# Mutations of a minibinder against a Pseudomonadota acyl dehydratase

The target was an acyl dehydratase from Pseudomonadota.

Target sequence: MSEFQTLYFEDLSVSMRESSRNQVTKEKVAAFAEISGDHNPIHLDEAYAATTPFGGCIAHGIFTASFVSALIATRLPGPGSIYISQNLSFRAPVMIGDTVETTIEVLELVERGRRVKLKCECRVGDKIVLSGEAEVKATAKPA

Starting minibinder sequence: GKVLTIAEVDEKERKFNEAFAPVREKLLKEYRESKGGEDTEDVFEKWMEAQEFHDREYLPIWRQRREAEAAANQ

Predicted starting complex, target first:
């Protein structure tokens, strides 16, 4: 399967879905801390994190949400789409070592503005760790 | 005040962890056993409450550790 998929607005249908799988590693979380500036010790400092109710370092909630953005931007609808808005609820922690399964699904298509509403969900095993909705503007099919 | 030594901070952390570890272990067990729906959200809510207790009791100790480490590096 190609890493990129471009779907024009005219190619989309309600219930269309895509998914991806991403392992959360210490190195990825450290890189995200560096580029985001979020160096909260709960994400990076093993001794600190061991004292917390989580018992170990957890990923930034927004780092997990980035997998939603990646899937939207590369697969559904893919390159050419414009990210308009996103709401998110963080429902459970994501620990270092977890594999996050991200799923997005087309909920609604609005012709005016070529707007696409997407259900967004991240899971670790059978547990929902993140849920939300995104709105994007899909590319029009070329003439 | 006096900046604590690393050994003094280590003892404070040990006492905190000894008292808090049973709470943490119980919550982690409940999370592992939860099925991913409302039961997982309920455990996460308990974790957030435990986090509030942790922050109230441990953050002063963590600040003392940072001060002790800075002093040791001088």
């Amino acid at each position: 399967m190609s890493e990129f998929q471009t779907l024009y607005f005219e190619d989309l249908s309600v219930s269309m879905r895509e998914s991806s799988r991403n392992q959360v590693t210490k190195e990825k979380v450290a890189a995200f801390a560096e580029i985001s500036g979020d160096h909260n010790p709960i994400h990076l400092d093993e001794a600190y994190a061991a004292t917390t109710p989580f018992g170990g370092c957890i990923a930034h909630g927004i780092f997990t949400a980035s997998f939603v953005s990646a899937l939207i931007a590369t697969r559904l609808p893919g390159p050419g789409s414009i990210y308009i808005s996103q709401n998110l609820s963080f429902r459970a922690p994501v620990m270092i070592g977890d594999t996050v399964e991200t799923t997005i699904e087309v909920l609604e298509l609005v012709e005016r503005g070529r707007r696409v509403k997407l259900k967004c969900e991240c899971r670790v095993g059978d547990k929902i760790v993140l849920s939300g909705e995104a709105e994007v503007k899909a590319t029009a099919k070329p003439a | 005040g006096k900046v604590l030594t690393i050994a003094e901070v280590d003892e404070k952390e040990r006492k905190f962890n000894e008292a808090f570890a049973p709470v943490r272990e119980k919550l982690l067990k409940e999370y592992r056993e939860s099925k991913g729906g409302e039961d997982t959200e309920d455990v996460f809510e308990k974790w957030m409450e435990a986090q509030e207790f942790h922050d109230r009791e441990y953050l002063p100790i963590w600040r003392q550790r940072r001060e002790a480490e800075a002093a040791a590096n001088q």

All structures and outcomes described here are computed predictions that have not been verified by experiment.

## Y31I + E41K + H54W

Y31I + E41K + H54W was predicted to bind far worse than the starting design. Binder Y31 had rested against target A92, P93 and K127, binder E41 had formed a salt bridge with target R91, and binder H54 had hydrogen-bonded to target T51. The variant could not be placed reliably, leaving the cost of each mutation unknown.

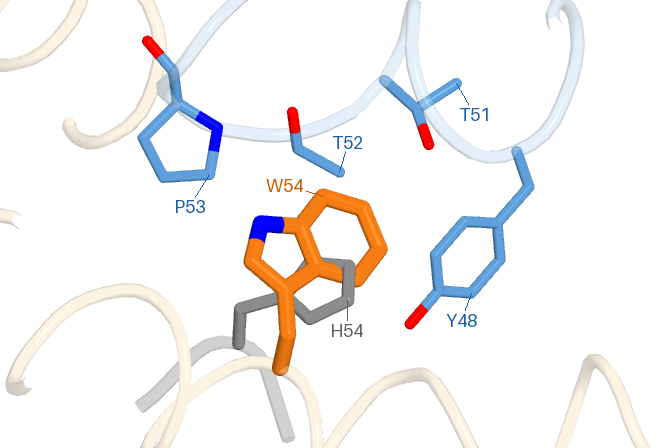
H54W is shown with the old side chain in gray, the new one in orange, and target Y48, T51, T52 and P53 in blue. Only one of the repeated predictions is pictured each time, with dashes for its possible hydrogen bonds; the text goes by what most predictions agree on, which may be fewer bonds.

## F20Y + Y31E + K35N

F20Y + Y31E + K35N was computed to be strongly unfavorable. In the binder's first helix, F20 had covered target T52 and P53, while loop residue K35 only grazed target D126. No dependable binding mode emerged, but a carboxylate replacing binder Y31 would plausibly suit the nonpolar target residues A92 and P93 poorly.

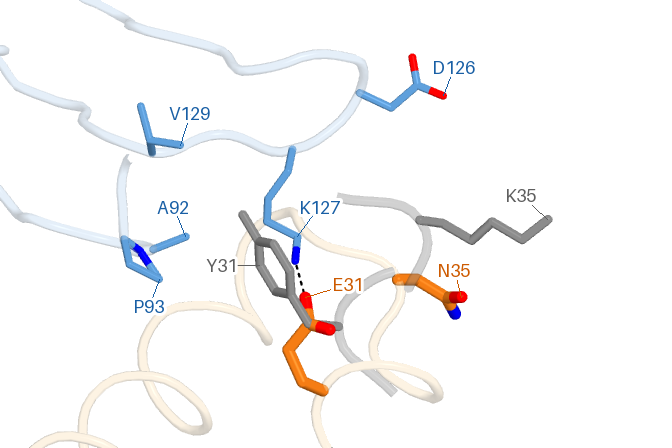
Y31E + K35N is shown with target A92, P93, D126 and K127.

## L28F + R32Q + Y58F

By the model, L28F + R32Q + Y58F was less likely to bind. Binder L28 and R32 had been marginal to the interface, whereas Y58, in the second helix, lay against target Y48 and T51. The variant's placement was uncertain, and the earlier contacts did not explain the decline.

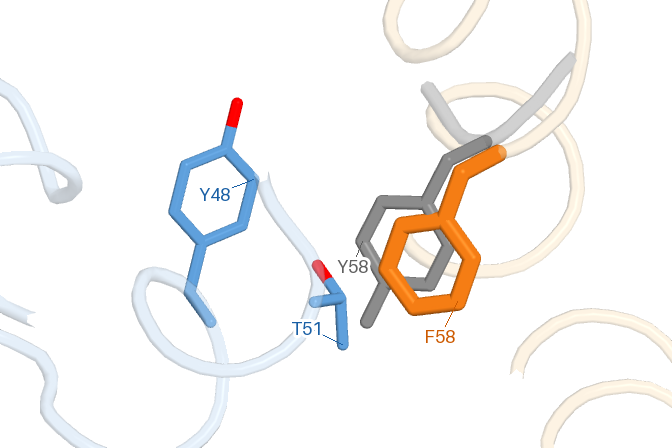
Y58F is shown with target Y48 and T51.

## F16M + Y31F + K35W

F16M + Y31F + K35W was predicted to destabilize the complex greatly. Binder F16 and K35 had only brushed the target, and Y31F preserved the ring that had met target A92, P93 and K127. The missing hydroxyl or the bulky tryptophan in the loop may have mattered, but no trustworthy structure was obtained.

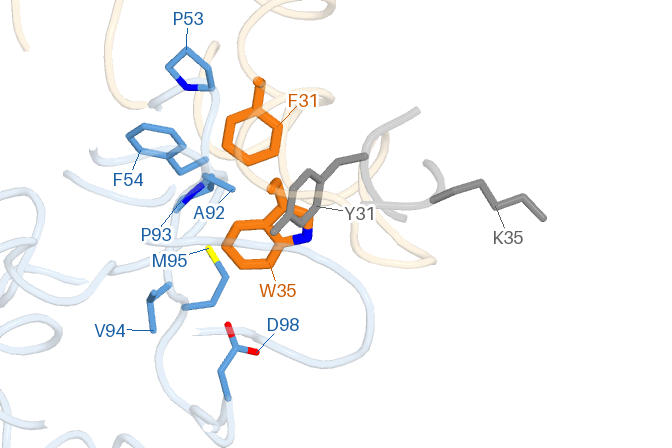
Y31F + K35W is overlaid on the earlier design's pose, with target residues including A92, P93 and M95.

## R24Y + R32K + Y58F

The model rated R24Y + R32K + Y58F far less likely to bind. From the first helix, binder R24 had donated hydrogen bonds to the backbone of target A50 and T51, an arrangement that tyrosine cannot readily reproduce. This was a plausible cause, although the variant had no well-defined position and the two conservative mutations could have contributed.

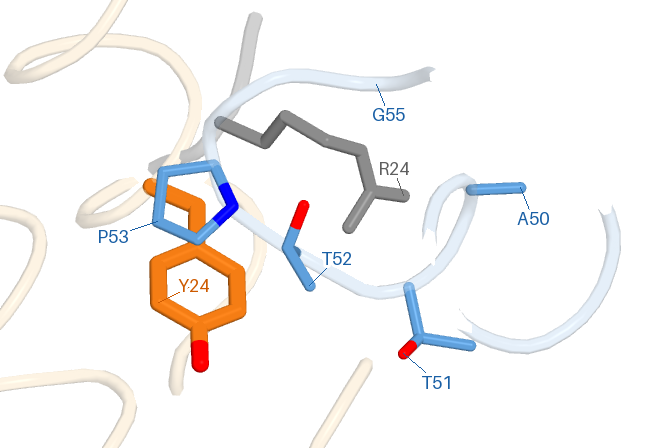
R24Y is shown with target A50, T51, T52, P53 and G55.

## Y31F + S34T + Q51W

Worse binding was predicted for Y31F + S34T + Q51W. The backbones of binder Y31 and S34 had hydrogen-bonded to target K127, and binder Q51 had touched target P53. A branched threonine might have distorted the loop, or tryptophan might have crowded the proline, but the modelled complex was too uncertain to tell.

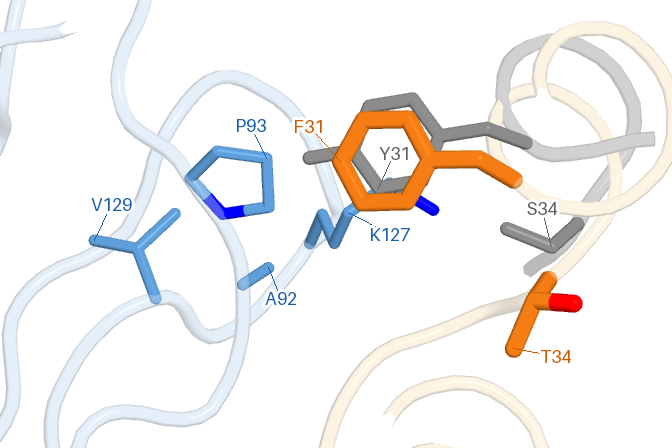
Y31F + S34T is shown with target A92, P93, K127 and V129.

## G36S + W47M + D55Q

G36S + W47M + D55Q was predicted to stabilize the complex, and it replaced the starting design as the current lead. Two glancing contacts became hydrogen bonds, one from binder S36 to the backbone of target D126 and one from the longer, neutral Q55 to target Y48. Binder M47 kept the tryptophan's contact with target F54 but lost P93.

Elsewhere, binder R24 reached target T52, binder L28 settled against target F54, and binder S34 gained a hydrogen bond to target K127. The smaller, flexible methionine may have allowed a closer fit, but no mutation was tested alone.

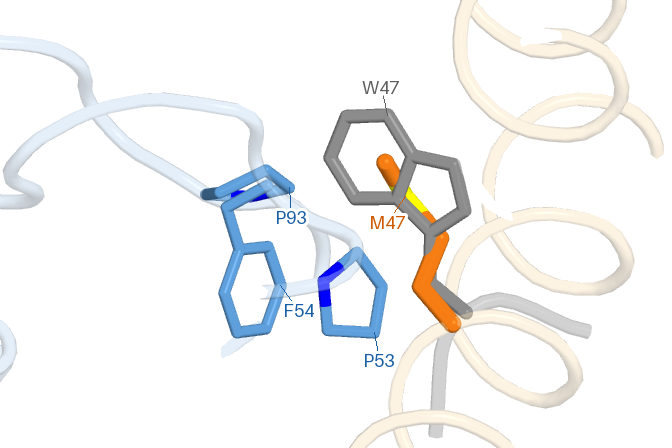
W47M is shown with target P53, F54 and P93.

## F20Q + S36N + L59M

Relative to the current lead, F20Q + S36N + L59M was computed to be unfavorable. Binder N36 hydrogen-bonded to the target backbone at I128 instead of D126, and binder M59 leaned on target Y48. However, binder Q20 lost the ring's contacts with target T52 and P53, and binder R24 lost its bond to target T51. These losses probably outweighed the gains.

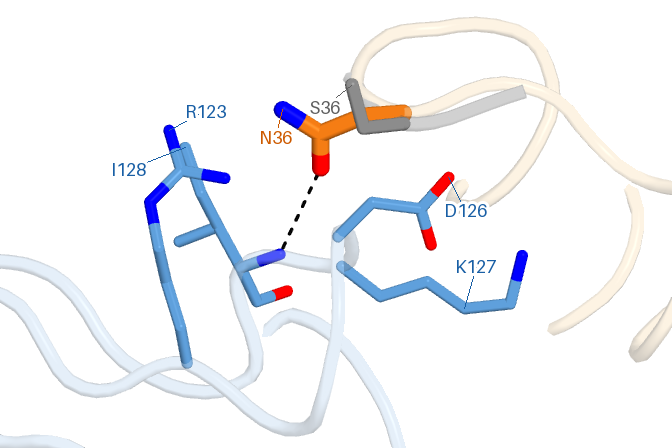
S36N is shown with target R123, D126, K127 and I128.

## S34T + M47A + Q55N

S34T + M47A + Q55N was predicted to bind much worse. Binder S34 and Q55 had hydrogen-bonded to target K127 and Y48, respectively, and binder M47 had covered target F54. Alanine and asparagine may have been too short to reach these partners, although the model found no convincing arrangement to confirm this.

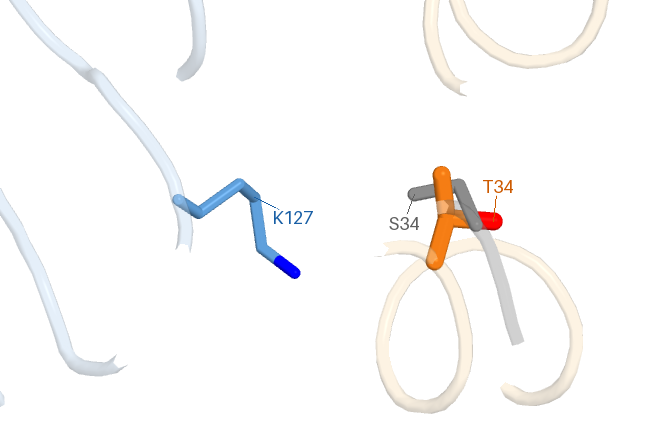
S34T is shown with target K127.

## E41R + F44L + Q51E

E41R + F44L + Q51E left predicted binding essentially unchanged and was not carried forward. Binder R41 put a positive charge near target R91 in place of the salt bridge. Binder L44 still met target A92 and P93 but not R91, and binder E51 kept target P53 but not F54. The contacts did not explain this tolerance, which suggested that the salt bridge was dispensable.

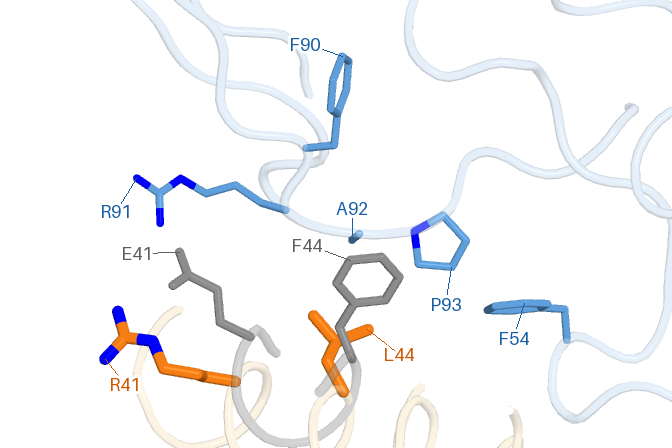
E41R + F44L is shown with target F54, R91, A92 and P93.

## R24K + L28F + Y58E

A large destabilization was predicted for R24K + L28F + Y58E. Binder K24 bonded to the target backbone at A50 instead of T51 and lost target P53, while binder F28 only skimmed target F54. Binder E58 gave up the tyrosine's contacts with target Y48 and T51, and binder Q55 lost its hydrogen bond. New contacts from binder F44 and Q51 apparently did not compensate.

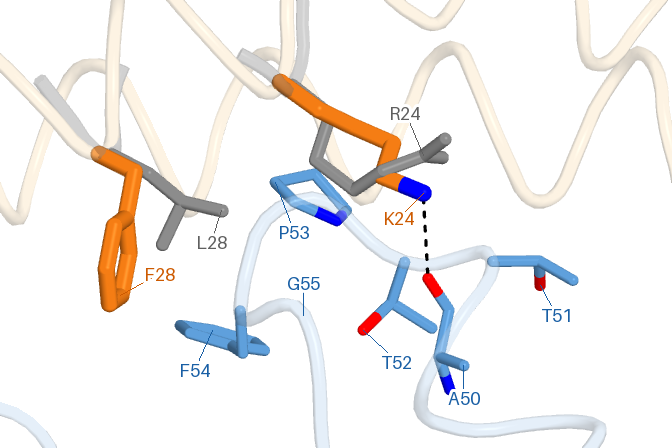
R24K + L28F is shown with target A50, T51, T52, P53 and F54.

## V23I + E38D + Q51F

V23I + E38D + Q51F was more likely to bind, by the model, and became the current lead. Binder F51 retained target P53 and F54 and added T52, consistent with an aromatic ring suiting this largely nonpolar loop. Binder positions 23 and 38 made no lasting contact before or after, but indirect contributions could not be excluded.

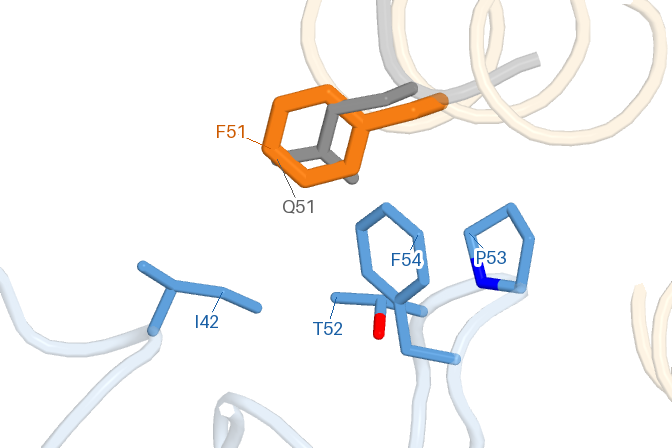
Q51F is shown with target I42, T52, P53 and F54.

## F20Y + Y31A + F44N

F20Y + Y31A + F44N was computed to be highly unfavorable. Binder Y31 and F44 had covered target A92 and P93 from different helices, and binder F20 had touched target P53. Removing two rings probably stripped this patch of its nonpolar partners, although the variant's orientation remained unresolved.

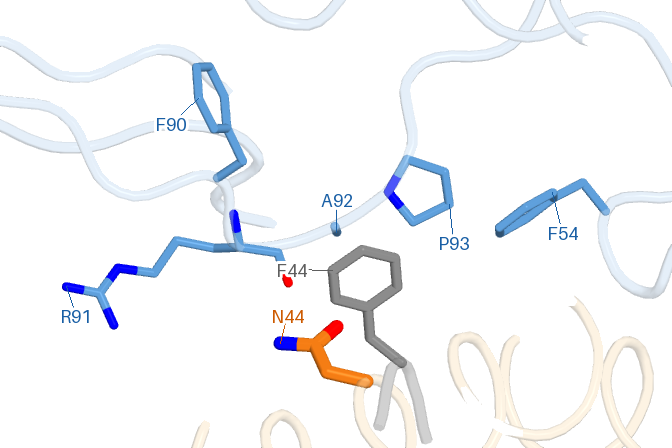
F44N is overlaid on the earlier design's pose, with target F54, R91, A92 and P93.

## F20M + S34Y + L59I

Far worse binding was predicted for F20M + S34Y + L59I. Binder M20 lost target P53, and binder Y34 lay against target K127 without the serine's hydrogen bonds, while binder I59 kept target Y48. Binder Y31 and S36 gained bonds to the target backbone, but these seemingly could not offset the losses at positions 20 and 34.

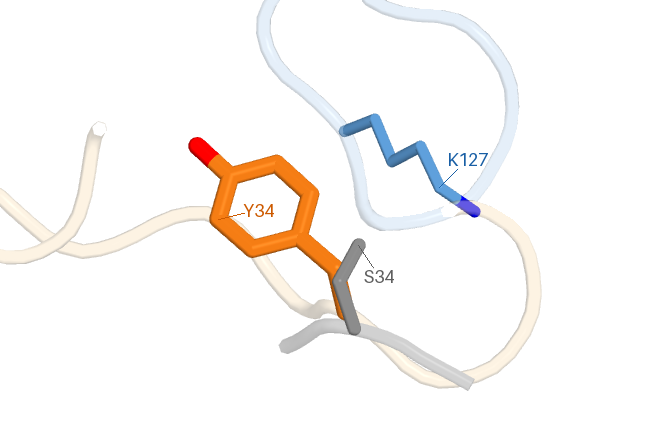
S34Y is shown with target K127.

## F51Q + L59S + P60I

F51Q + L59S + P60I was computed to be favorable and became the current lead. The restored binder Q51 kept contact with target T52, P53 and F54 and added a hydrogen bond to Y48. Binder S59 no longer touched that tyrosine, but binder H54 now did. Position 60 stayed off the interface, though replacing its proline may have regularized the second helix. Because an earlier lead also had Q51, the reversion alone was unlikely to explain the gain.

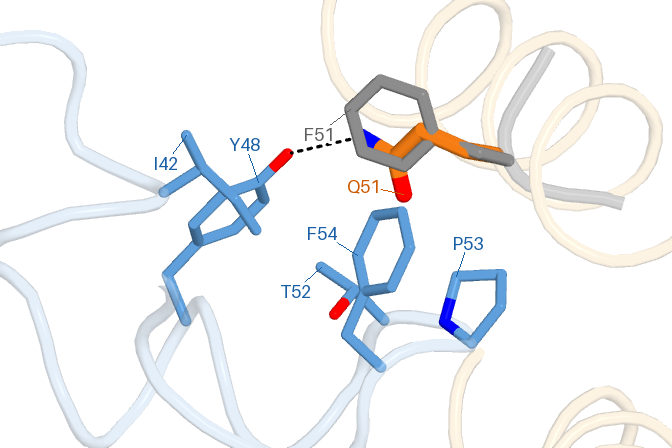
F51Q is shown with target Y48, T52, P53 and F54.

## R24Y + F44Y + Q51A

R24Y + F44Y + Q51A was predicted to destabilize the complex. Binder Y24 still lay along target T51 to P53 but lacked the arginine's hydrogen bond. Binder Y44 lost target F54, and binder A51 lost target Y48 and T52. Binder F20 and M47 also lost target P53, suggesting a generally looser fit around this loop.

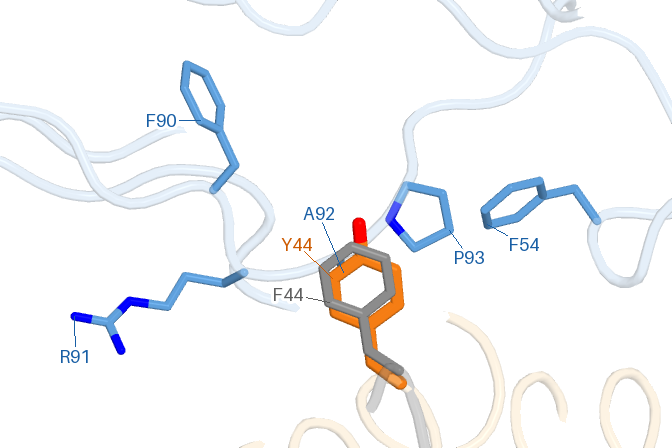
F44Y is shown with target F54, R91, A92 and P93.

## Final design and target preferences

The best design carried V23I + G36S + E38D + W47M + D55Q + L59S + P60I and was predicted to bind far better than the start, with a confidently modelled interface.

Final sequence: GKVLTIAEVDEKERKFNEAFAPIREKLLKEYRESKSGDDTEDVFEKMMEAQEFHQREYSIIWRQRREAEAAANQ

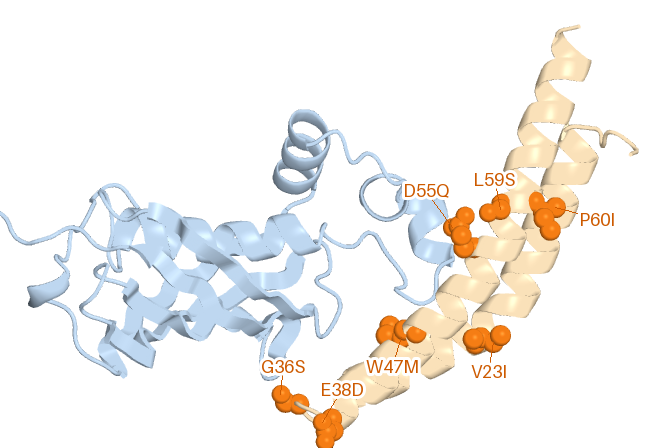
The final complex is shown with the target in pale blue, the binder in pale orange, and side chains that differ from the start as orange spheres.

The predictions favored nonpolar cover for two target loops, with binder F20, L28 and M47 around target P53 and F54, and binder Y31 and F44 over target A92 and P93. They also favored hydrogen bonds nearby, from binder R24 and H54 to target T51, from glutamines at 51 and 55 to target Y48, and from small serines at 34 and 36 to target K127 and D126. The rings of binder Y58 and W62 further enclosed target Y48. Binder position 51 also accepted phenylalanine, and one variant tolerated leucine at 44 together with loss of the salt bridge to target R91.

Because mutations came in groups, individual preferences remained inferences. Within that limit, the predictions argued against replacing binder F20, R24, Y31, S34 or Y58, enlarging L28, or trimming positions 47 and 51 to alanine.